Scientist: The target is an ABM domain-containing protein: MPECVAVITEHALLPVVPGREGEFEAAMQRAAPLVAASPGFVRLSVTRGVESPSTYLLVVEWERLEDHTEGFRRSAAYEDWRALLHEFYDPFPVVEHFAPVLDVRA

The starting nanobody, numbered sequentially along its chain, is: EVQLVESGGGLVQPGGSLTLSCAASGFTVSTSVTAWYRQAPGKKRELVAGIDRFGDTLYMDSVKGRFTISRDNAKNSVYLQMNSLRAEDTAVYYCARVVNSRTRIGILDHWGQGTLVTVSS

Predicted complex (target, then binder):
């Protein structure tokens, strides 16, 4: 069993301007290595809303909250991340963090 | 009770400057997402600028380099500095809090009354 790492989940619903979804998905593919190279990064997933196809769910897992809020957010890589992605949002995404409670795998 | 009160609008000549203020109560601007929207007659409301709890900012392309969003945590207020104003910037400007809700994503759940900016000679 891996030792339990209490990862912190970064969660953001990304409201993409309707009609720009394909451009956004391509930009996200280019942007993903920037966050993935950041110290404390564990994993990233980006999923598209089924009920709201212009909305995406970003989930990034970090070893510690500060790896996101102080590390990545203050890095040169973050500036490149925002330059690639921020034009697609309306409104500005609300970013929240969650601590683990339950994780059941198949 | 969440409230947002915009002020600072007025009549200004092209090329002029204006500072809009948004005084917030019932929530803390430094831990929230706050945005400026504008609506010109006959147009849809559009995002102008936003600021998140990390201090990161976002601007629509037509205002980049001319407008600056900022906040003053001690006054629980958000500002929009507007420089090099153009006739196309004429609109009612609204300050809004952005939240997620169980029925909508990234909704603007509270608005101020708006402040009119008119750019004309």
């Amino acid at each position: 069993m891996p030792e339990c790492v209490a990862v912190i989940t970064e969660h953001a619903l990304l409201p993409v301007v309707p009609g720009r979804e394909g451009e956004f998905e391509a930009a996200m593919q280019r942007a993903a290595p920037l966050v993935a190279a950041s110290p404390g990064f564990v994993r990233l997933s980006v999923t598209r809303g089924v009920e709201s196809p212009s909305t995406y769910l970003l989930v990034v897992e970090w070893e510690r909250l500060e790896d996101h809020t102080e590390g990545f957010r203050r890095s040169a890589a973050y500036e490149d991340w925002r330059a690639l992605l921020h034009e697609f949002y309306d409104p500005f995404p609300v970013v929240e963090h969650f601590a683990p409670v339950l994780d059941v795998r198949a | 009770e969440v409230q947002l009160v915009e002020s600072g609008g007025g009549l200004v000549q092209p090329g002029g400057s204006l500072t809009l203020s948004c005084a917030a109560s019932g929530f803390t601007v430094s831990t929230s997402v706050t945005a400026w929207y504008r609506q010109a007659p006959g147009k849809k409301r559009e995002l102008v600028a936003g600021i998140d709890r990390f201090g990161d900012t976002l601007y629509m392309d037509s205002v980049k380099g001319r407008f600056t969003i900022s906040r003053d945590n001690a006054k629980n207020s958000v500002y929009l500095q507007m420089n090099s104003l153009r006739a196309e910037d004429t609109a009612v400007y609204y300050c809004a809090r952005v939240v997620n809700s169980r029925t909508r994503i990234g909704i603007l759940d509270h608005w101020g009354q708006g402040t009119l900016v008119t750019v004309s000679s």

Colleague: Every structure and every effect on binding here is a computed prediction, not a measurement.

Scientist: Tell me if D56V compromises binding.

Colleague: Yes, predicted binding is compromised. Asp56, in the binder's CDR2 loop, forms salt bridges with target Arg73 and Arg82, hydrogen-bonds to Tyr78, and rests against Tyr78 and Phe92. With valine, no reliable binding pose emerges. Its side chain cannot make those polar contacts, which may be the cost in this design.

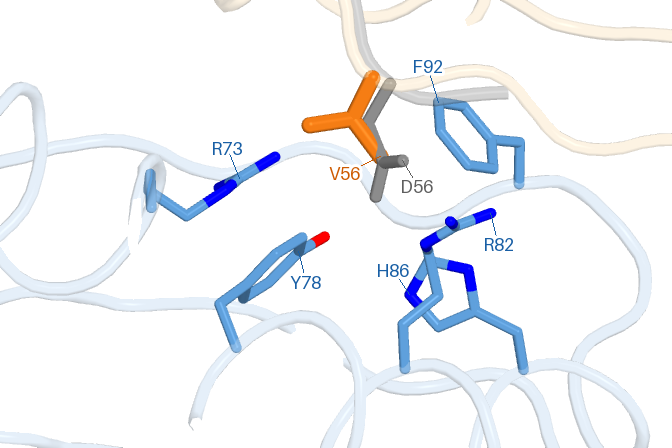
D56V, with the old side chain gray, the new one orange, and target residues including Arg73, Tyr78 and Arg82 blue. These views use one predicted model apiece and draw its polar contacts as dashes; a bond that most other predictions lack is treated as absent in the text.

Scientist: Rate I51Y as positive, negative, or null for affinity.

Colleague: Negative, by prediction. Ile51 in CDR2 only grazes target Phe92, and the tyrosine candidate cannot be placed with confidence. So faint a contact explains little, though the larger ring might disturb the loop.

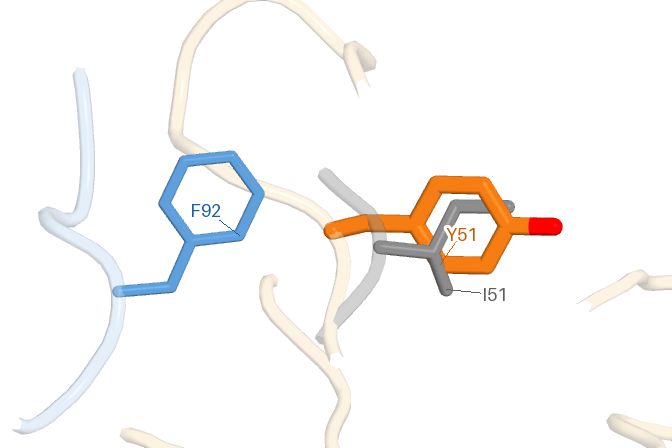
I51Y laid onto the earlier design's pose, beside target Phe92.

Scientist: Does D56Y give the target a stronger partner than the best design so far?

Colleague: No, a weaker one is predicted, so the starting design stays. Tyrosine puts a bulky, neutral ring where the binder's aspartate pairs with two target arginines, and the pose becomes uncertain. Either size or lost charge could be responsible.

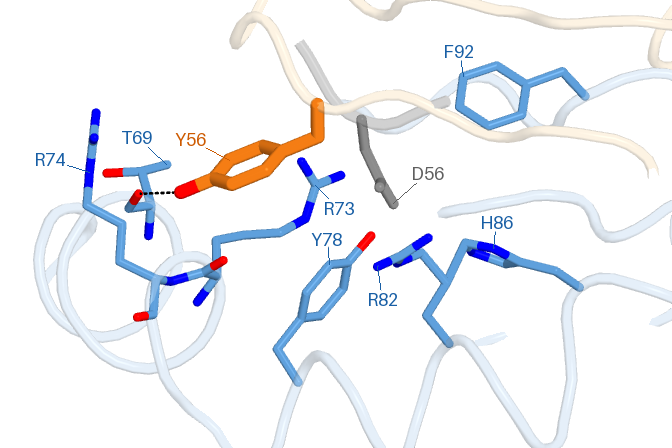
D56Y among target Arg73, Tyr78, Arg82 and Phe92.

Scientist: Is R53Q+N100S harmful or helpful?

Colleague: Helpful, according to the prediction, and it becomes the best design so far. In CDR2, Arg53 hydrogen-bonds to target His97, whereas Gln53 just brushes Val95. In CDR3, Asn100 skims target Leu13 and Val94, whereas Ser100 settles against Val94. This candidate alone cannot tell us which swap matters.

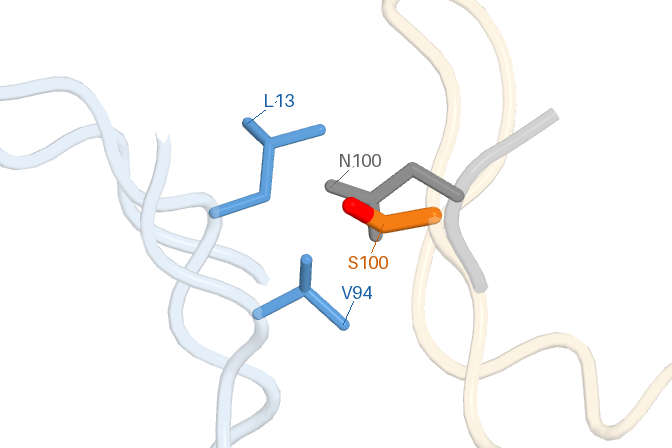
N100S beside target Leu13 and Val94.

Scientist: Tell me if reversing one of them, with S100N, compromises binding.

Colleague: No, predicted binding is about the same. The restored asparagine lies against target Leu13 as well as the Val94 that serine meets. That points to R53Q as the source of the previous gain, although its contacts don't show why. The best design so far keeps Gln53 and Ser100.

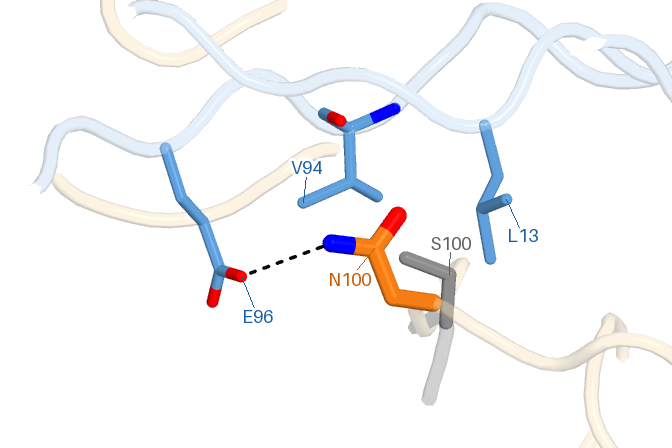
S100N with target Leu13, Val94 and Glu96.

Scientist: Rate D52W+R102T as positive, negative, or null for affinity.

Colleague: Strongly negative in the prediction. Asp52 in CDR2 forms a salt bridge with target Arg73 and leans on Phe92, while Arg102 in CDR3 hardly reaches target Leu13. The candidate has no dependable pose. Trading a small, paired acid for tryptophan seems the likelier cause, but the swaps are not separated.

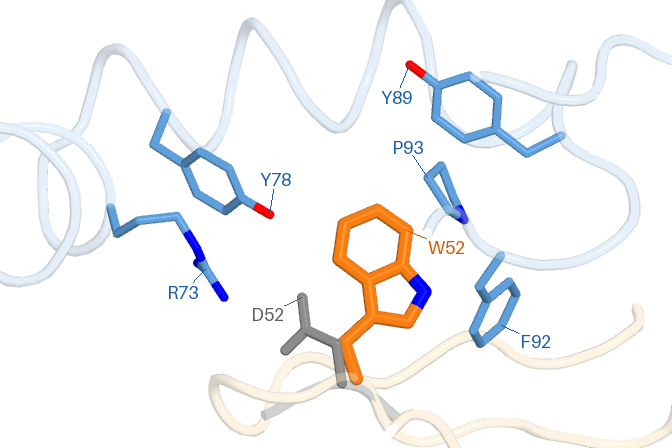
D52W among target Arg73, Tyr78 and Phe92.

Scientist: Would V98I+I105P give the target a stronger partner?

Colleague: No, a much weaker one is expected. Both positions are in CDR3, where Val98 sits against target Pro91 and Val94, and Ile105 against target Leu13, Pro15 and Thr55. After the swaps, no convincing complex forms. Isoleucine could crowd a snug site, and proline could bend the loop away from its contacts.

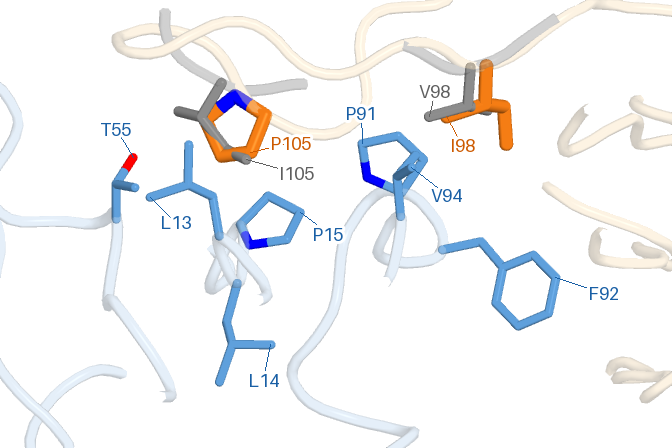
V98I+I105P with target Leu13, Pro15, Pro91 and Val94.

Scientist: Is D52E harmful or helpful?

Colleague: Neither, as modelled, so the binder keeps Asp52. Glutamate preserves the salt bridge to target Arg73 and the contact with Phe92, although binder Val98 loses target Val94. The position appears to tolerate an extra methylene when the negative charge remains.

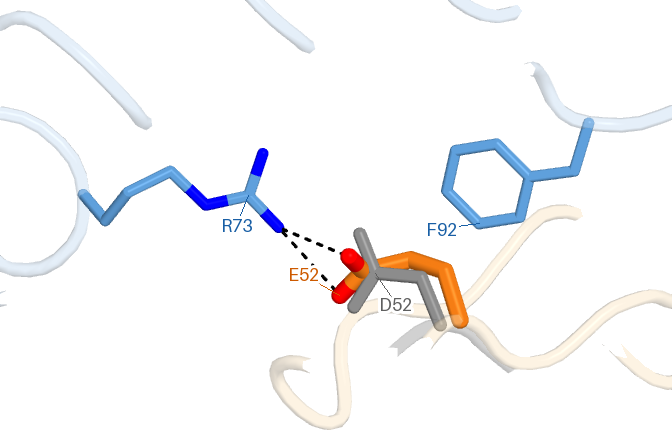
D52E beside target Arg73 and Phe92.

Scientist: Tell me if G50Q compromises binding.

Colleague: Yes, predicted binding is severely compromised. Gly50 in CDR2 lies just within reach of target Phe92, and with glutamine the binder has no clear placement. Glycine has no side chain, so it may leave room that the target's ring or neighboring binder residues need.

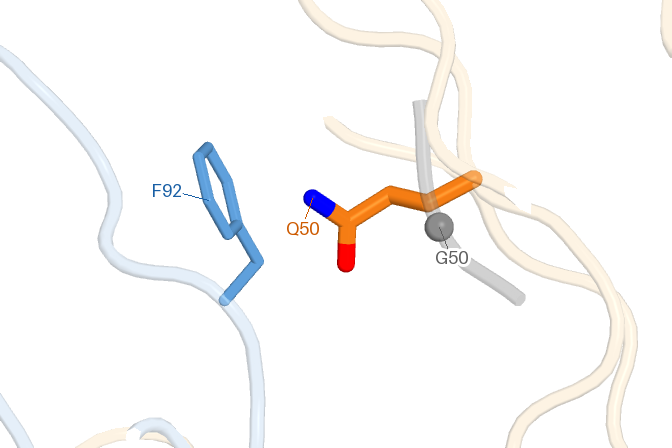
G50Q beside target Phe92.

Scientist: Rate T57I as positive, negative, or null for affinity.

Colleague: Negative, as computed. This CDR2 residue hydrogen-bonds to target Arg82 through its backbone, and isoleucine keeps that bond. The losses come elsewhere: binder Asp56, Leu58 and Val98 part from target Phe92, Tyr89 and Val94, respectively. The larger, nonpolar side chain may shift how the binder sits.

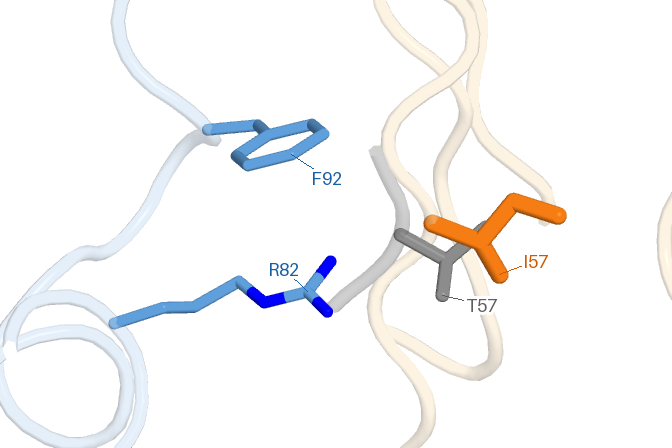
T57I with target Arg82 and Phe92.

Scientist: Does F54Y give the target a stronger partner than the best design so far?

Colleague: No, the prediction is for a weaker one. Phe54 in CDR2 nestles against target Thr69, Arg73 and Val95, and tyrosine retains only Arg73. The added hydroxyl needs space and a polar partner, so it plausibly displaces the ring.

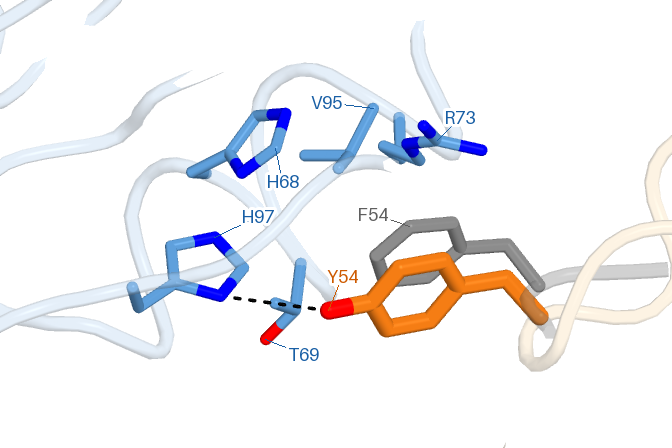
F54Y among target Thr69, Arg73 and Val95.

Scientist: Is D109M harmful or helpful?

Colleague: Helpful for predicted binding, and it joins the best design so far. Asp109 in CDR3 has no consistent contact with the target, while methionine reaches target Pro91. A flexible, nonpolar side chain probably suits the proline ring better than a carboxylate does. The gain comes even though binder Leu58 loses target Tyr89.

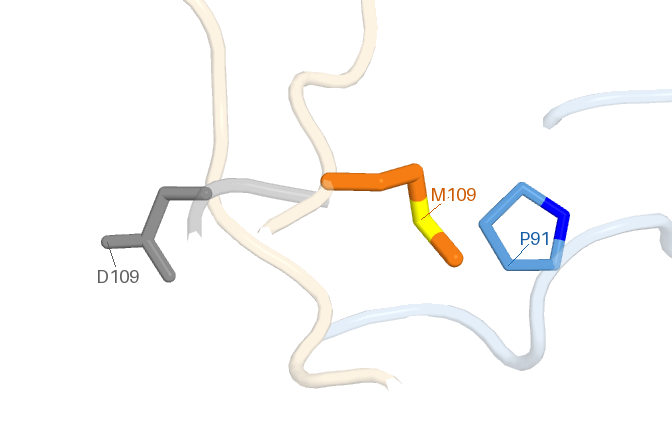
D109M beside target Pro91.

Scientist: Tell me if L58V compromises binding.

Colleague: Yes, binding is expected to weaken. Leu58 in CDR2 lies against target His86 and Phe92, and so does valine, so the contacts don't explain the drop. The shorter side chain may simply fill the space less well.

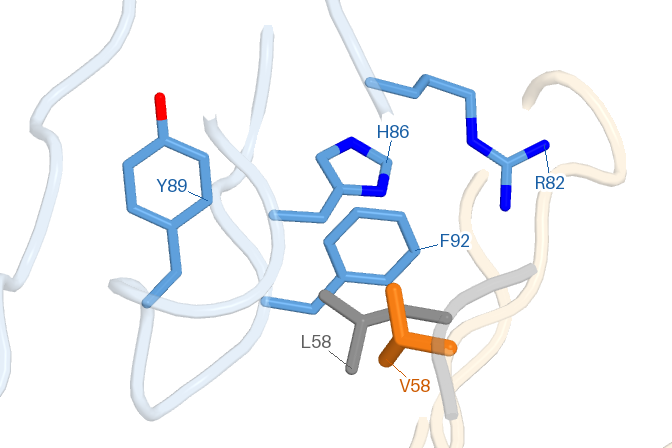
L58V with target His86, Tyr89 and Phe92.

Scientist: Rate T57I+V98I as positive, negative, or null for affinity.

Colleague: Strongly negative, by prediction. Binder Ile57 keeps the backbone bond to target Arg82, and binder Ile98 adds target Phe92 to valine's Pro91 and Val94. However, framework Leu47 loses target Asp90, and binder Asp56 loses its salt bridge to Arg82. T57I is unfavorable alone in an earlier design, and V98I is never tried alone, so its share is unclear.

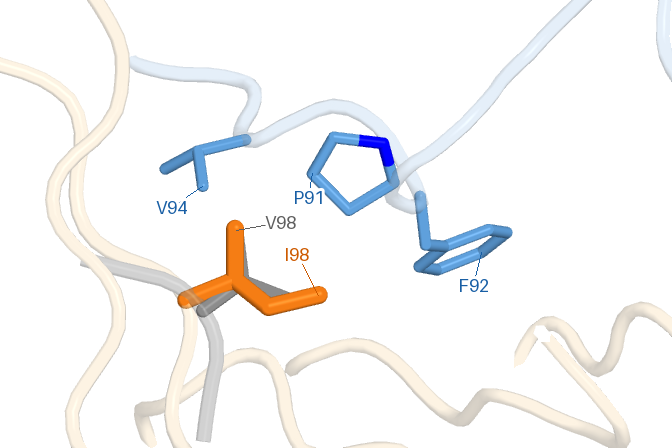
V98I among target Pro91, Phe92 and Val94.

Scientist: With Met109 now in the binder, does S100N give the target a stronger partner?

Colleague: Yes, a stronger partner is predicted, and the swap is carried forward. Serine at this point only brushes target Val94. Asparagine rests against it and hydrogen-bonds to target Glu96, although binder Ile107 loses target Pro91. The longer amide is well suited to reaching a carboxylate. That bond is absent when the same swap makes no difference earlier, which suggests its value depends on the rest of CDR3.

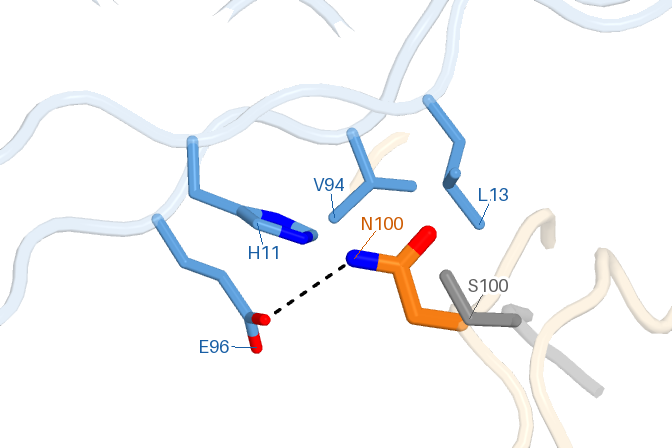
S100N with target His11, Leu13, Val94 and Glu96.

Scientist: Is D56R harmful or helpful?

Colleague: Very harmful, as modelled. Binder Asp56 now has a salt bridge to target Arg82 and a hydrogen bond to Tyr78, and lies against both and Phe92. Arginine leaves no trustworthy pose. A long, positive side chain near target Arg73 and Arg82 would probably be both repelled and crowded.

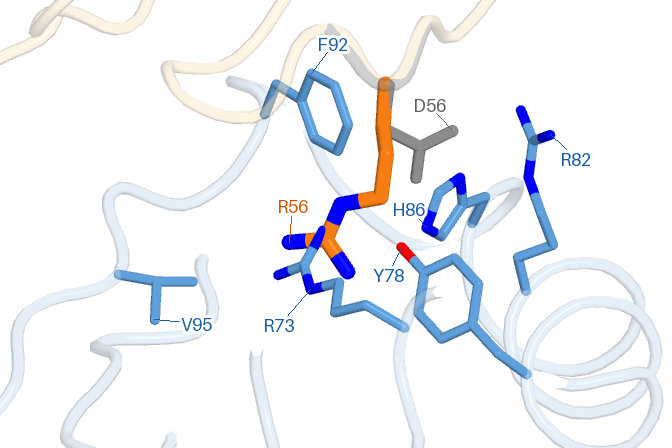
D56R laid onto the earlier design's pose, near target Arg73, Tyr78 and Arg82.

Scientist: Tell me if G50S+G106S compromises binding.

Colleague: Yes, predicted binding falls sharply. Binder Ser50 grazes target Phe92 as glycine does. In CDR3, Ser106 keeps a faint contact with target Leu13 and adds others with target Ser52 and Thr55. Binder Asn100 gains target Leu13 and binder Ile107 regains Pro91, but binder Leu58 loses Phe92. Crowding near Phe92 would fit the G50Q result, though either glycine could be supplying necessary room or flexibility.

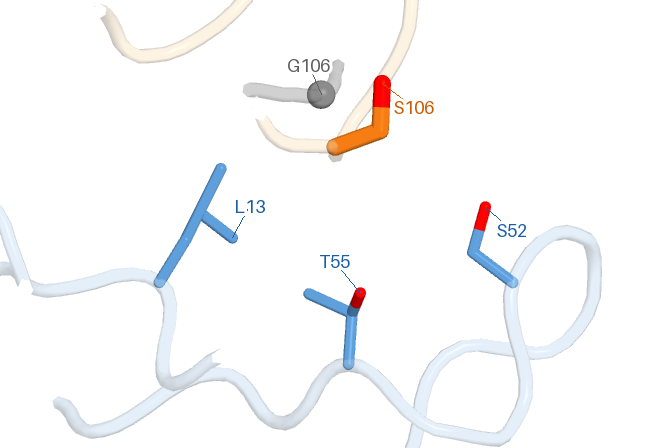
G106S beside target Leu13, Ser52 and Thr55.

Scientist: Rate D56V, this time on the best design so far, as positive, negative, or null for affinity.

Colleague: Null, in the prediction, so the binder keeps Asp56. Valine gives up the hydrogen bond and salt bridge but still fits against target Tyr78, Arg82 and Phe92, and binder Gln53 settles onto target Val95. The same swap weakens the starting design's predicted binding. Perhaps the added CDR3 contacts now hold the pose, or the aspartate has less to lose because it no longer pairs with target Arg73.

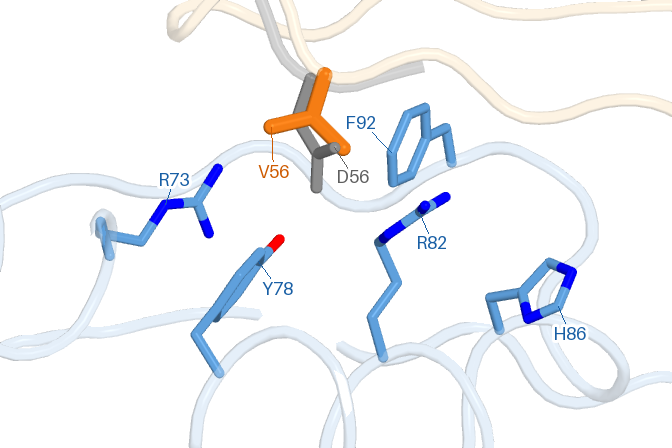
D56V among target Tyr78, Arg82 and Phe92.

Scientist: Which candidate is best overall?

Colleague: The one carrying R53Q+D109M, with binder Asn100 as it is at the start. Its predicted binding is far better than the starting design's, and its interface is modelled with confidence. Its sequence is: EVQLVESGGGLVQPGGSLTLSCAASGFTVSTSVTAWYRQAPGKKRELVAGIDQFGDTLYMDSVKGRFTISRDNAKNSVYLQMNSLRAEDTAVYYCARVVNSRTRIGILMHWGQGTLVTVSS

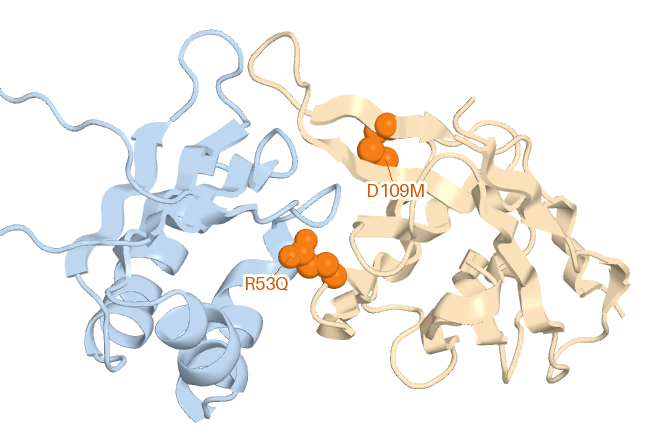
The whole final complex, with the target pale blue, the binder pale orange, and the R53Q+D109M side chains as orange spheres.

Scientist: What does this target want from a binder?

Colleague: The predictions favor close, mostly nonpolar cover of the target loop from Tyr89 to Val95. Binder Val33 and Leu58 meet target Phe92, binder Val98 and Met109 meet Pro91, and binder Phe54 meets Val95. Framework Tyr37 and Leu47 hold target Asp90, the tyrosine through a hydrogen bond.

Around that patch, they favor matched polar groups. Binder position 52 suits either acid, facing target Arg73. Binder Asp56 pairs with target Tyr78 and Arg82, though valine serves about as well in the final design. Binder Thr57 offers its backbone to Arg82, and binder Asn100 helps when it reaches target Glu96. Glutamine is preferred to arginine at binder position 53.

They disfavor arginine or tyrosine at binder position 56, tyrosine at 51 or 54, isoleucine at 57, valine at 58, and glutamine in place of Gly50. D52W, R102T, V98I, I105P, G50S and G106S appear only in pairs that fare much worse, so they call for caution without individual blame. Overall, the predictions favor preserving the fit around target Phe92 while adding contacts from CDR3 to target Pro91 and Glu96.